# Reading a nanobody interface with Giardia Sm D3

The surface this nanobody covers on small nuclear ribonucleoprotein Sm D3, from Giardia intestinalis, brings together the N-terminal segment and its helix, the edge of a β-sheet, and a helical stretch and loop near the C-terminus.

Target sequence: MTITAPIQLLFEAIDMCVSVETRTGSIYEGKLVSVEPTLSVTISNCTITHPTGQKETAQTVMLRGSEVRFVSVPNALVDSPVLKQGNRKI

Starting nanobody: EVQLLESGGGEVQPGGSLRLSCAASGFTSDNIFSSWYRQAPGKQREWVSEINPEGNIHYAESVKGRFTISRDNAKNTLYLQMSSLRAEDTAVYYCAKHVVERGGEISLHWGQGTLVTVKP

Predicted starting complex, target first:
Amino acid sequence: MTITAPIQLLFEAIDMCVSVETRTGSIYEGKLVSVEPTLSVTISNCTITHPTGQKETAQTVMLRGSEVRFVSVPNALVDSPVLKQGNRKI
Amino acid sequence: EVQLLESGGGEVQPGGSLRLSCAASGFTSDNIFSSWYRQAPGKQREWVSEINPEGNIHYAESVKGRFTISRDNAKNTLYLQMSSLRAEDTAVYYCAKHVVERGGEISLHWGQGTLVTVKP
Repeated sequence: MTITAPIQLLFEAIDMCVSVETRTGSIYEGKLVSVEPTLSVTISNCTITHPTGQKETAQTVMLRGSEVRFVSVPNALVDSPVLKQGNRKI
Repeated sequence: EVQLLESGGGEVQPGGSLRLSCAASGFTSDNIFSSWYRQAPGKQREWVSEINPEGNIHYAESVKGRFTISRDNAKNTLYLQMSSLRAEDTAVYYCAKHVVERGGEISLHWGQGTLVTVKP
């Protein structure tokens, strides 16, 4: 399966701590378990911060890509050469 | 709000050609990966082609030599010129844009899709 460079960067973030903001403004923080090319993600050991400031926790959260506004990855990955390379098979 | 609007789909015979367009609005970043995807009935959405922010172009092996991606920055429009169409190219084609920000934020935006049917 061929994937684009931004999605390859997300695959490199698997098992790292990420932050995901949803379209409602809630923020999900935890370990990235899986990601799909549509930006659907599964996060473990998740802390959820709502726009009101209320916090929740969950062992596992699955967010559909349609709900995801963006995923923030560790800054070390932002300089990855993968963003300048062509697509890759996985 | 970001919006992507595809157009140009339709019915064609095998060997025919179509040009898809994707009009974009609402983007403020210049670090954008502009892509076409497609989804055949009952199958997963698959990547077709991409222009990266530097202007480098890449294609899925299944479409190389038949499809050409291009863009018109003045019109904020992405194109996919499809030639030598085959029955297996029948799908809903989606315009997609990935935005990669310096802070490590990655977002993906989709259009509504435009249907391409290649009749046997």

Every structure and outcome here is computed, with no affinity measured. Residues are numbered sequentially along each chain, without an antibody numbering scheme. All substitutions are in the binder, and each variant is made from and compared with the working design, the best so far.

## 1. E50D

Binder Glu50, in CDR2, rests against target Thr4. What should we expect of E50D? Probably unchanged binding. Asp50 trades that contact for a hydrogen bond to target Asn87, so a shorter acid seems able to find another partner. We keep Glu50.

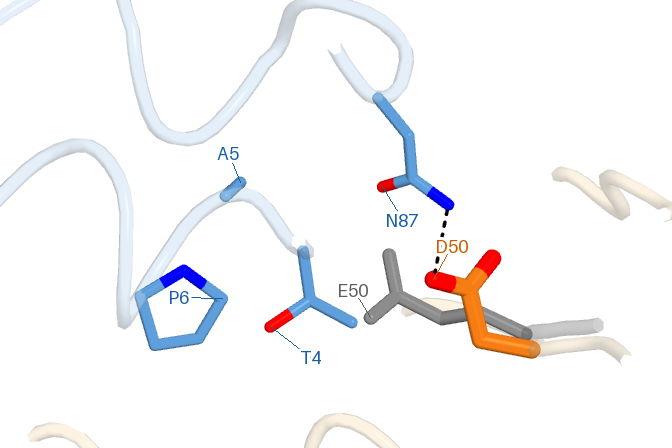
E50D near target Thr4 and Asn87, with the old side chain gray, the new one orange and target residues blue. Dashes in these pictures mark polar contacts in a single prediction; the description keeps to bonds found in a majority of the models.

## 2. E50Q and E105Y

Glu50 touches target Thr4, while Glu105 in CDR3 lies against target Phe70. Is predicted binding better after E50Q and E105Y, or not? It is worse. Neither new side chain can be placed reliably, and we cannot separate the effects of removing the two acids.

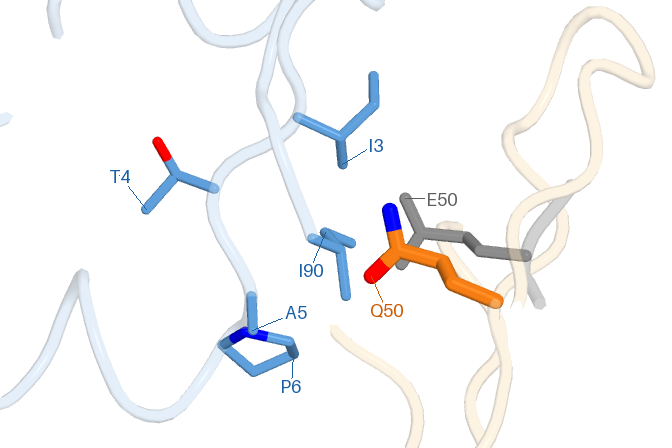
E50Q with target Ile3, Thr4, Ala5 and Pro6.

## 3. E50T

Now put a short, branched alcohol in place of the glutamate beside target Thr4. Is the E50T variant predicted to bind more tightly than the working design? No, less tightly. Its pose is uncertain, but since aspartate is tolerated, the position may prefer a carboxylate.

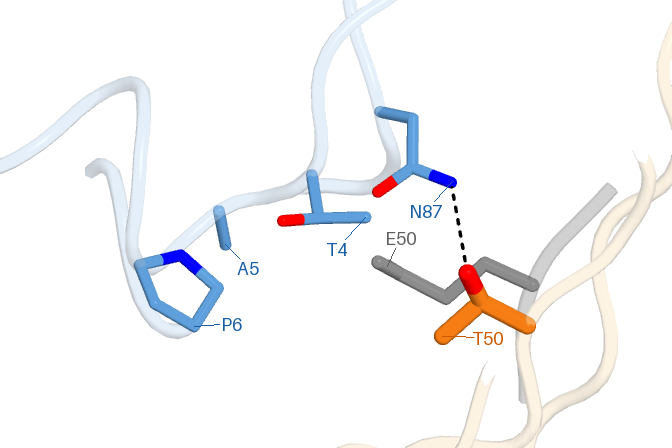
E50T with target Thr4, Ala5, Pro6 and Asn87.

## 4. V100Q

Val100 in CDR3 nestles against target Pro6 and Leu83. Might V100Q be expected to bind more poorly? Yes, poorer binding is expected. No dependable pose emerges, though a longer, polar amide is plausibly a poor match for these nonpolar neighbors.

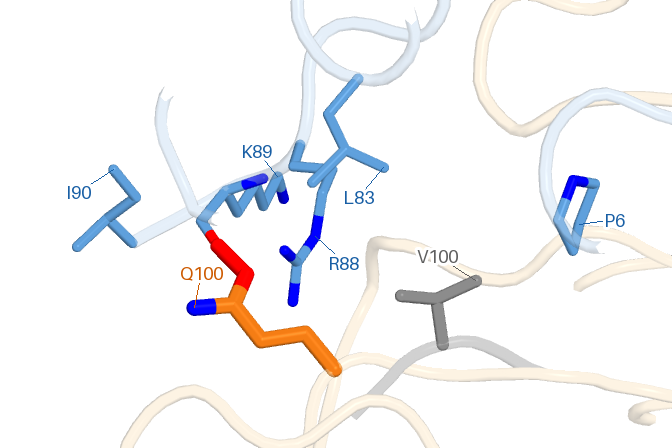
V100Q with target Pro6, Leu83 and Arg88.

## 5. E105Y and S107E

Binder Glu105 and Ser107 both lean on target Phe70. Would the variant with E105Y and S107E bind less well? No, about as well, by prediction. Glu107 keeps that contact, while Tyr105 only grazes target Val71 and Ser72. Binder Leu108 gains contact with target Val68 and a backbone hydrogen bond to target Arg69. Gains and losses may cancel, and we stay with the starting design.

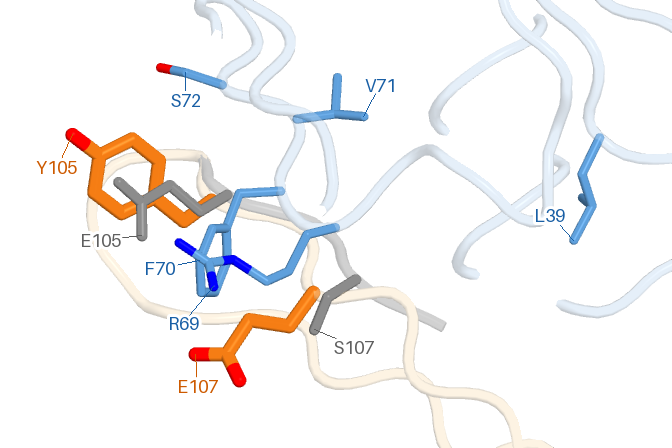
E105Y and S107E beside target Arg69, Phe70, Val71 and Ser72.

## 6. E54Y and I106W

Glu54 in CDR2 forms a salt bridge with target Lys84. Ile106 in CDR3 touches target Leu9 and Leu10 and pairs its backbone with target Val71. What is the expected result of E54Y with I106W? Probably diminished binding. The placement is unresolved, so the lost charge, the bulky indole or both could be responsible.

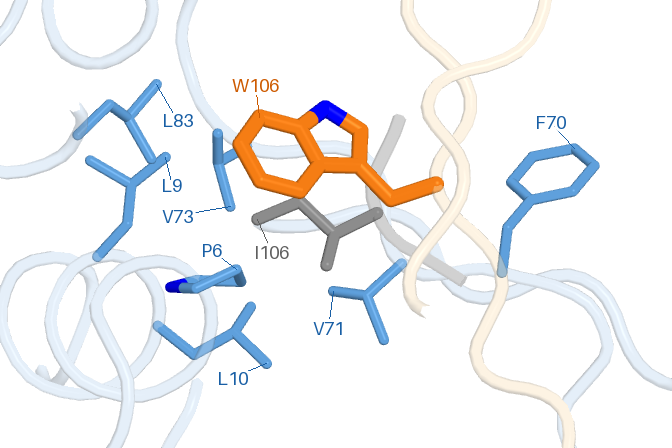
I106W laid onto the earlier design's pose, near target Leu9, Leu10 and Val71.

## 7. L108F

Leu108 in CDR3 sits against target Thr38 and Leu39. Does L108F make predicted binding better, or not? Far better, yes. Phe108 contacts target Leu39, Val68 and Val71, and its backbone bonds to target Arg69. Binder Glu50 gains a hydrogen bond to target Thr4, which binder His98 now also touches, while binder Ile106 leaves target Leu9 and Leu10.

The same backbone bond appears in variant 5 without a net benefit, so the likelier explanation is that the ring fills this hydrophobic patch more completely. L108F enters the working design.

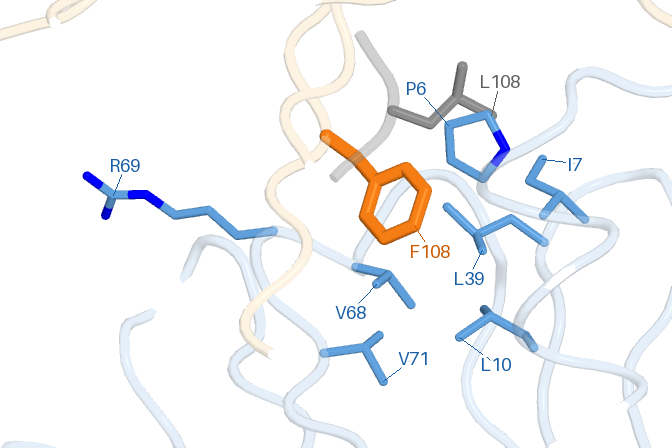
L108F among target Leu39, Val68, Arg69 and Val71.

## 8. E50T

Binder Glu50 now both touches target Thr4 and hydrogen-bonds to it. In this setting, is E50T predicted to bind more tightly? No, far less tightly. Thr50 scarcely reaches target Thr4 and Asn87, and binder His98 loses its contact with that threonine too. New CDR3 contacts elsewhere do not compensate. The short, neutral side chain apparently cannot replace the acid.

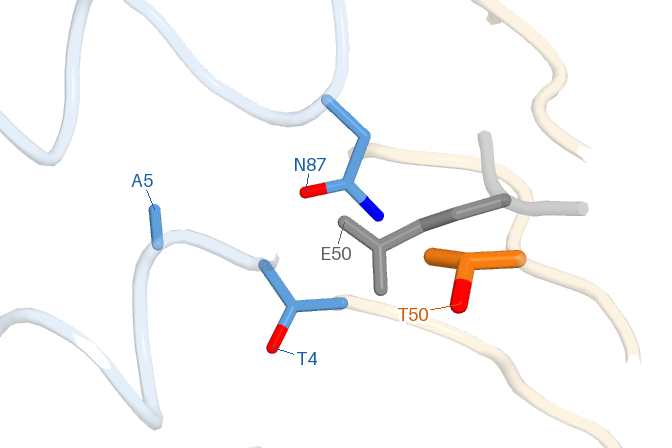
E50T beside target Thr4, Ala5 and Asn87.

## 9. H58F

His58 in CDR2 lies over target Gly86. Might we expect poorer binding from H58F? No, it should bind better. Phe58 covers target Gln85 as well as Gly86. Glycine leaves the loop's backbone accessible, and a larger, less polar ring probably lies against it more favorably. We carry H58F forward.

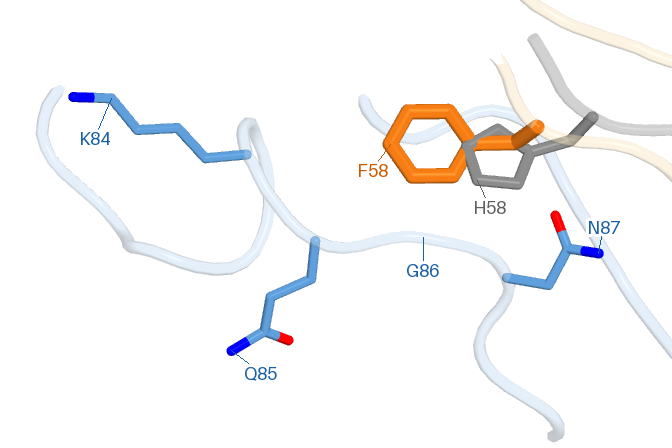
H58F beside the target stretch from Lys84 to Asn87.

## 10. N52L and F58H

Asn52 in CDR2 just brushes target Leu83 and Lys84, and binder Phe58 covers target Gln85 and Gly86. Would N52L with F58H bind less well? Yes, far less well in the prediction. Leu52 meets target Lys84 and Gly86, but His58 retains only the glycine. Binder Tyr37 and Glu50 lose hydrogen bonds to target Thr4, although binder His98 gains one. Undoing H58F probably explains part of the decline, and the leucine may add to it.

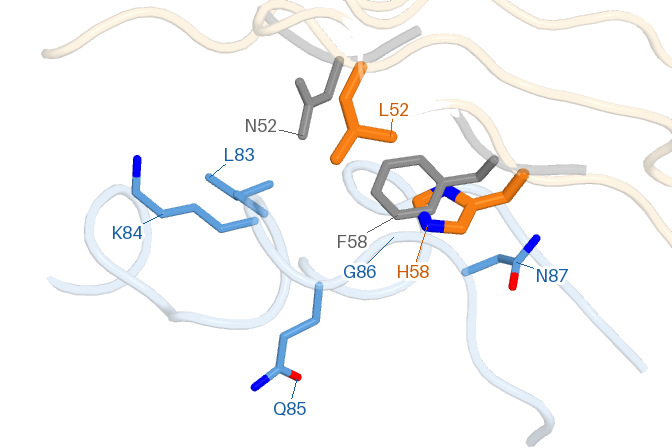
N52L and F58H with target Leu83, Lys84, Gln85 and Gly86.

## 11. E101L

Glu101 in CDR3 makes only glancing contact with target Val78. What outcome do we expect from E101L? Probably weaker binding. Leu101 is just as peripheral, and the contacts do not explain the decline.

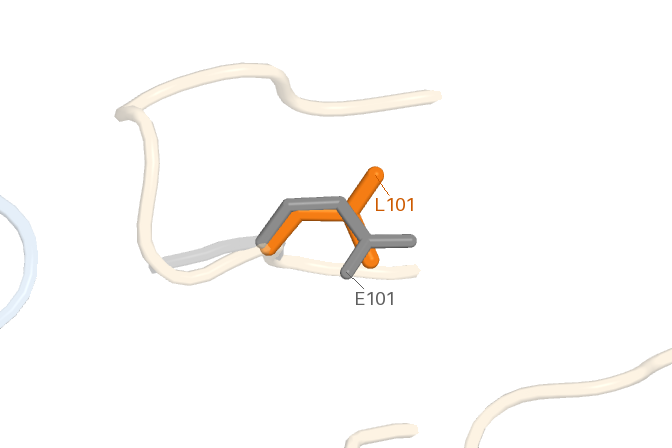
E101L, with no target residue close enough to be drawn.

## 12. V100Y

Binder Val100 now fits among target Pro6, Val78 and Leu83. Is modelled binding better after V100Y, or not? It is much worse. Of those partners Tyr100 keeps only Leu83, and binder Tyr37 and Glu50 lose hydrogen bonds to the backbone of target Thr4 and Ala5, respectively. Together with V100Q, this suggests a site suited to a compact, nonpolar side chain.

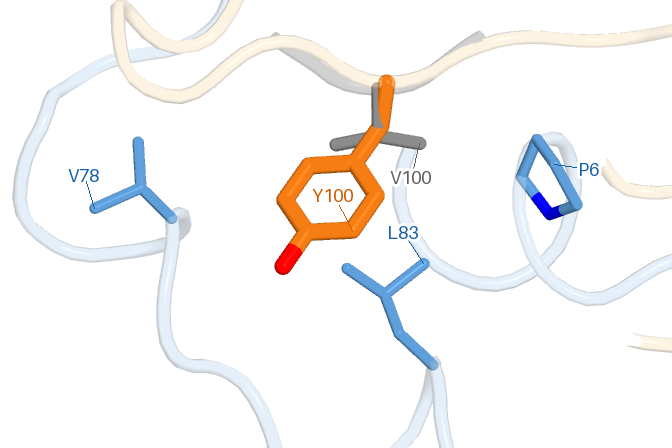
V100Y with target Pro6, Val78 and Leu83.

## 13. I106F

Binder Ile106 touches target Val73 and shares a backbone hydrogen bond with target Val71. Should the I106F variant bind more tightly? No, far weaker binding is predicted. Phe106 keeps both interactions and adds target Pro6, Leu9 and Leu10. However, binder Glu50 loses its bond to target Ala5, and binder Phe108 its backbone bond to target Arg23. As may happen with tryptophan here, the ring could gain local contacts while straining the wider fit.

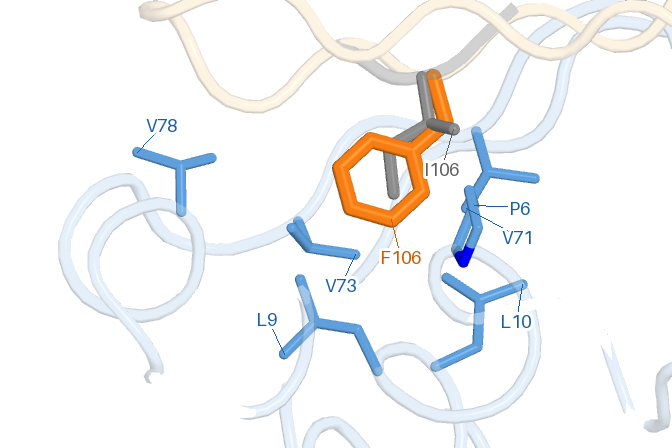
I106F among target Pro6, Leu9, Leu10, Val71 and Val73.

## 14. F33L

Phe33 in CDR1 spans target Ala5, Pro6 and Leu83. Might F33L be expected to weaken binding? Yes, much poorer binding is expected. Without a trustworthy pose, we can only infer that leucine lacks the broad, flat face needed to bridge these two target segments.

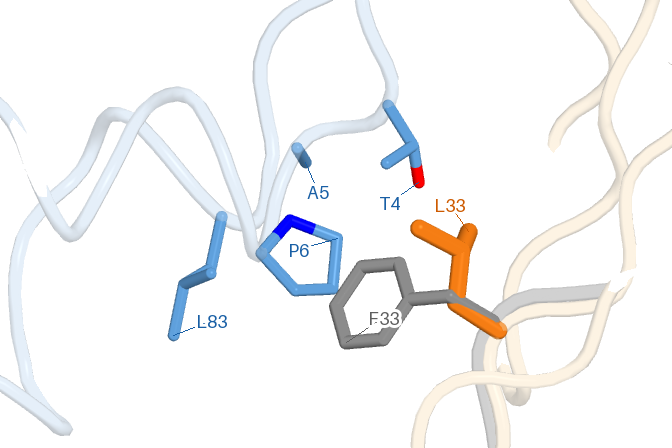
F33L laid onto the earlier design's pose, near target Ala5, Pro6 and Leu83.

## 15. F33I and V100Y

Binder Phe33 and Val100 share target Pro6 and Leu83 as partners. Would combining F33I and V100Y make the nanobody bind less well? Yes, a large loss is predicted, and the arrangement is uncertain. V100Y is already very unfavorable alone, so we learn little about isoleucine itself.

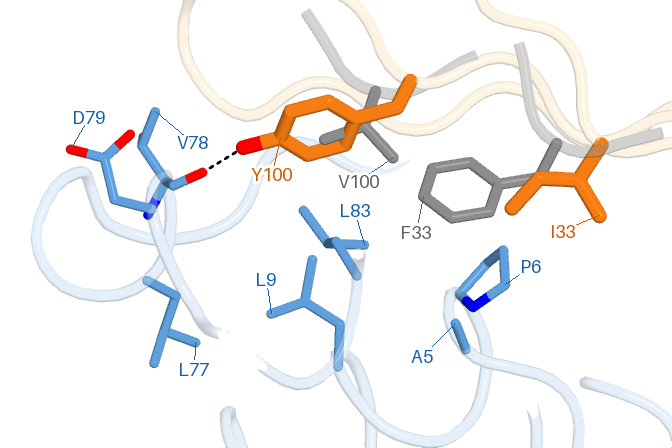
F33I and V100Y with target Ala5, Pro6, Val78 and Leu83.

## 16. F33M and G104M

Binder Phe33 covers target Ala5, Pro6 and Leu83, while Gly104 in CDR3 bonds backbone to backbone with target Val73. What do we expect from F33M with G104M? Probably greatly diminished binding. Neither methionine can be located with confidence. Losing the ring may matter, as may losing glycine's conformational freedom.

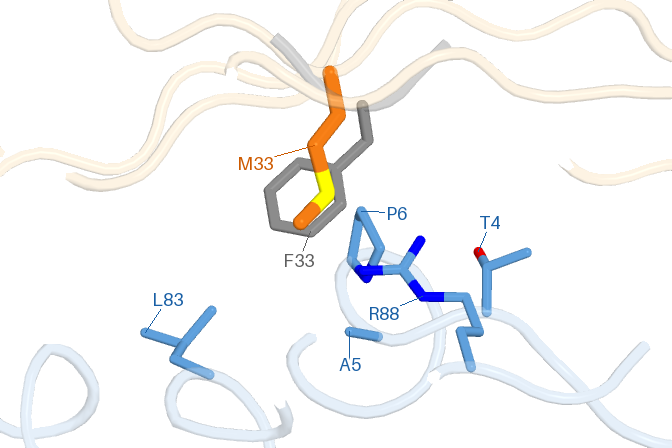
F33M with target Thr4, Ala5, Pro6 and Leu83.

## 17. G103S and S107Q

Gly103 in CDR3 skims target Val73 and Asn75, and binder Ser107 rests on target Phe70. Is computed binding better after G103S and S107Q, or not? Better, yes. Both positions keep their partners, and binder Phe108 loses its bond to target Arg23, so the contacts offer no clear explanation. Glutamine may cover more of the target ring, or serine may restrain the loop. Both substitutions join the working design, with neither credited alone.

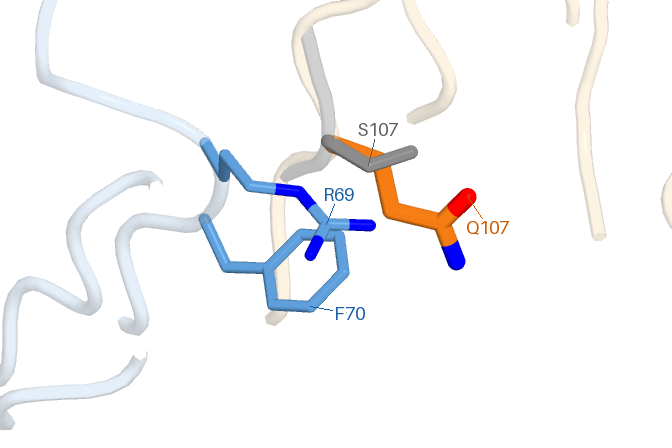
S107Q beside target Arg69 and Phe70.

## 18. F33L

Binder Phe33 still contacts target Ala5, Pro6 and Leu83. With CDR3 altered, is F33L predicted to bind more tightly? No, far less tightly. Leu33 touches target Thr4 and Pro6 but no longer reaches Ala5 or Leu83, and binder Trp47 and Glu50 lose their hold on target Thr4. Added CDR3 contacts with target Leu9 and Leu10 do not make up for this, which supports a bridging role for the ring.

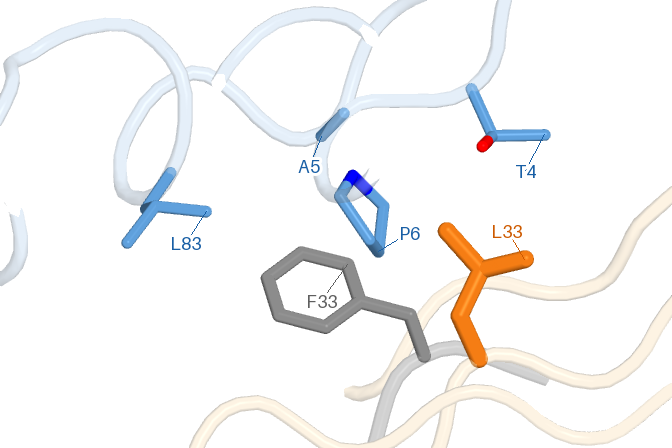
F33L with target Thr4, Ala5, Pro6 and Leu83.

## What this target wants from a binder

The best design is variant 17, carrying H58F, G103S, S107Q and L108F. Its interface is modelled with confidence, and it is predicted to bind far better than the start.

Final sequence: EVQLLESGGGEVQPGGSLRLSCAASGFTSDNIFSSWYRQAPGKQREWVSEINPEGNIFYAESVKGRFTISRDNAKNTLYLQMSSLRAEDTAVYYCAKHVVERSGEIQFHWGQGTLVTVKP

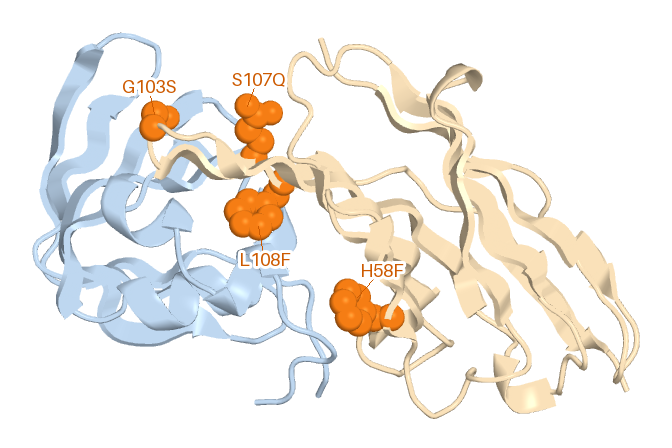
The final complex, with the target pale blue, the binder pale orange and side chains that differ from the start as orange spheres.

The predictions favor phenylalanine at three binder positions: 108, against target Ile7, Leu39, Val68 and Val71; 33, across target Ala5, Pro6 and Leu83; and 58, over target Gln85 and Gly86. They also favor an acid at binder position 50, where glutamate finally hydrogen-bonds to target Thr4 and Ala5 and forms a salt bridge with target Arg88. Binder Trp47 and His98 against the target's N-terminal segment, and binder Glu54 paired with target Lys84, persist but are never tested alone.

In CDR3, the favored arrangement pairs the backbones of Gly104, Ile106 and Phe108 with target Val73, Val71 and Arg69, respectively, and includes binder Ser103 and Gln107 together. Compact, branched hydrophobic residues suit binder positions 100 and 106.

The predictions argue against large rings at those two positions, glutamine at 100, threonine at 50, leucine at 101 and giving up the ring at 33. Extra bulk appears to help only where the surrounding interface can accommodate it.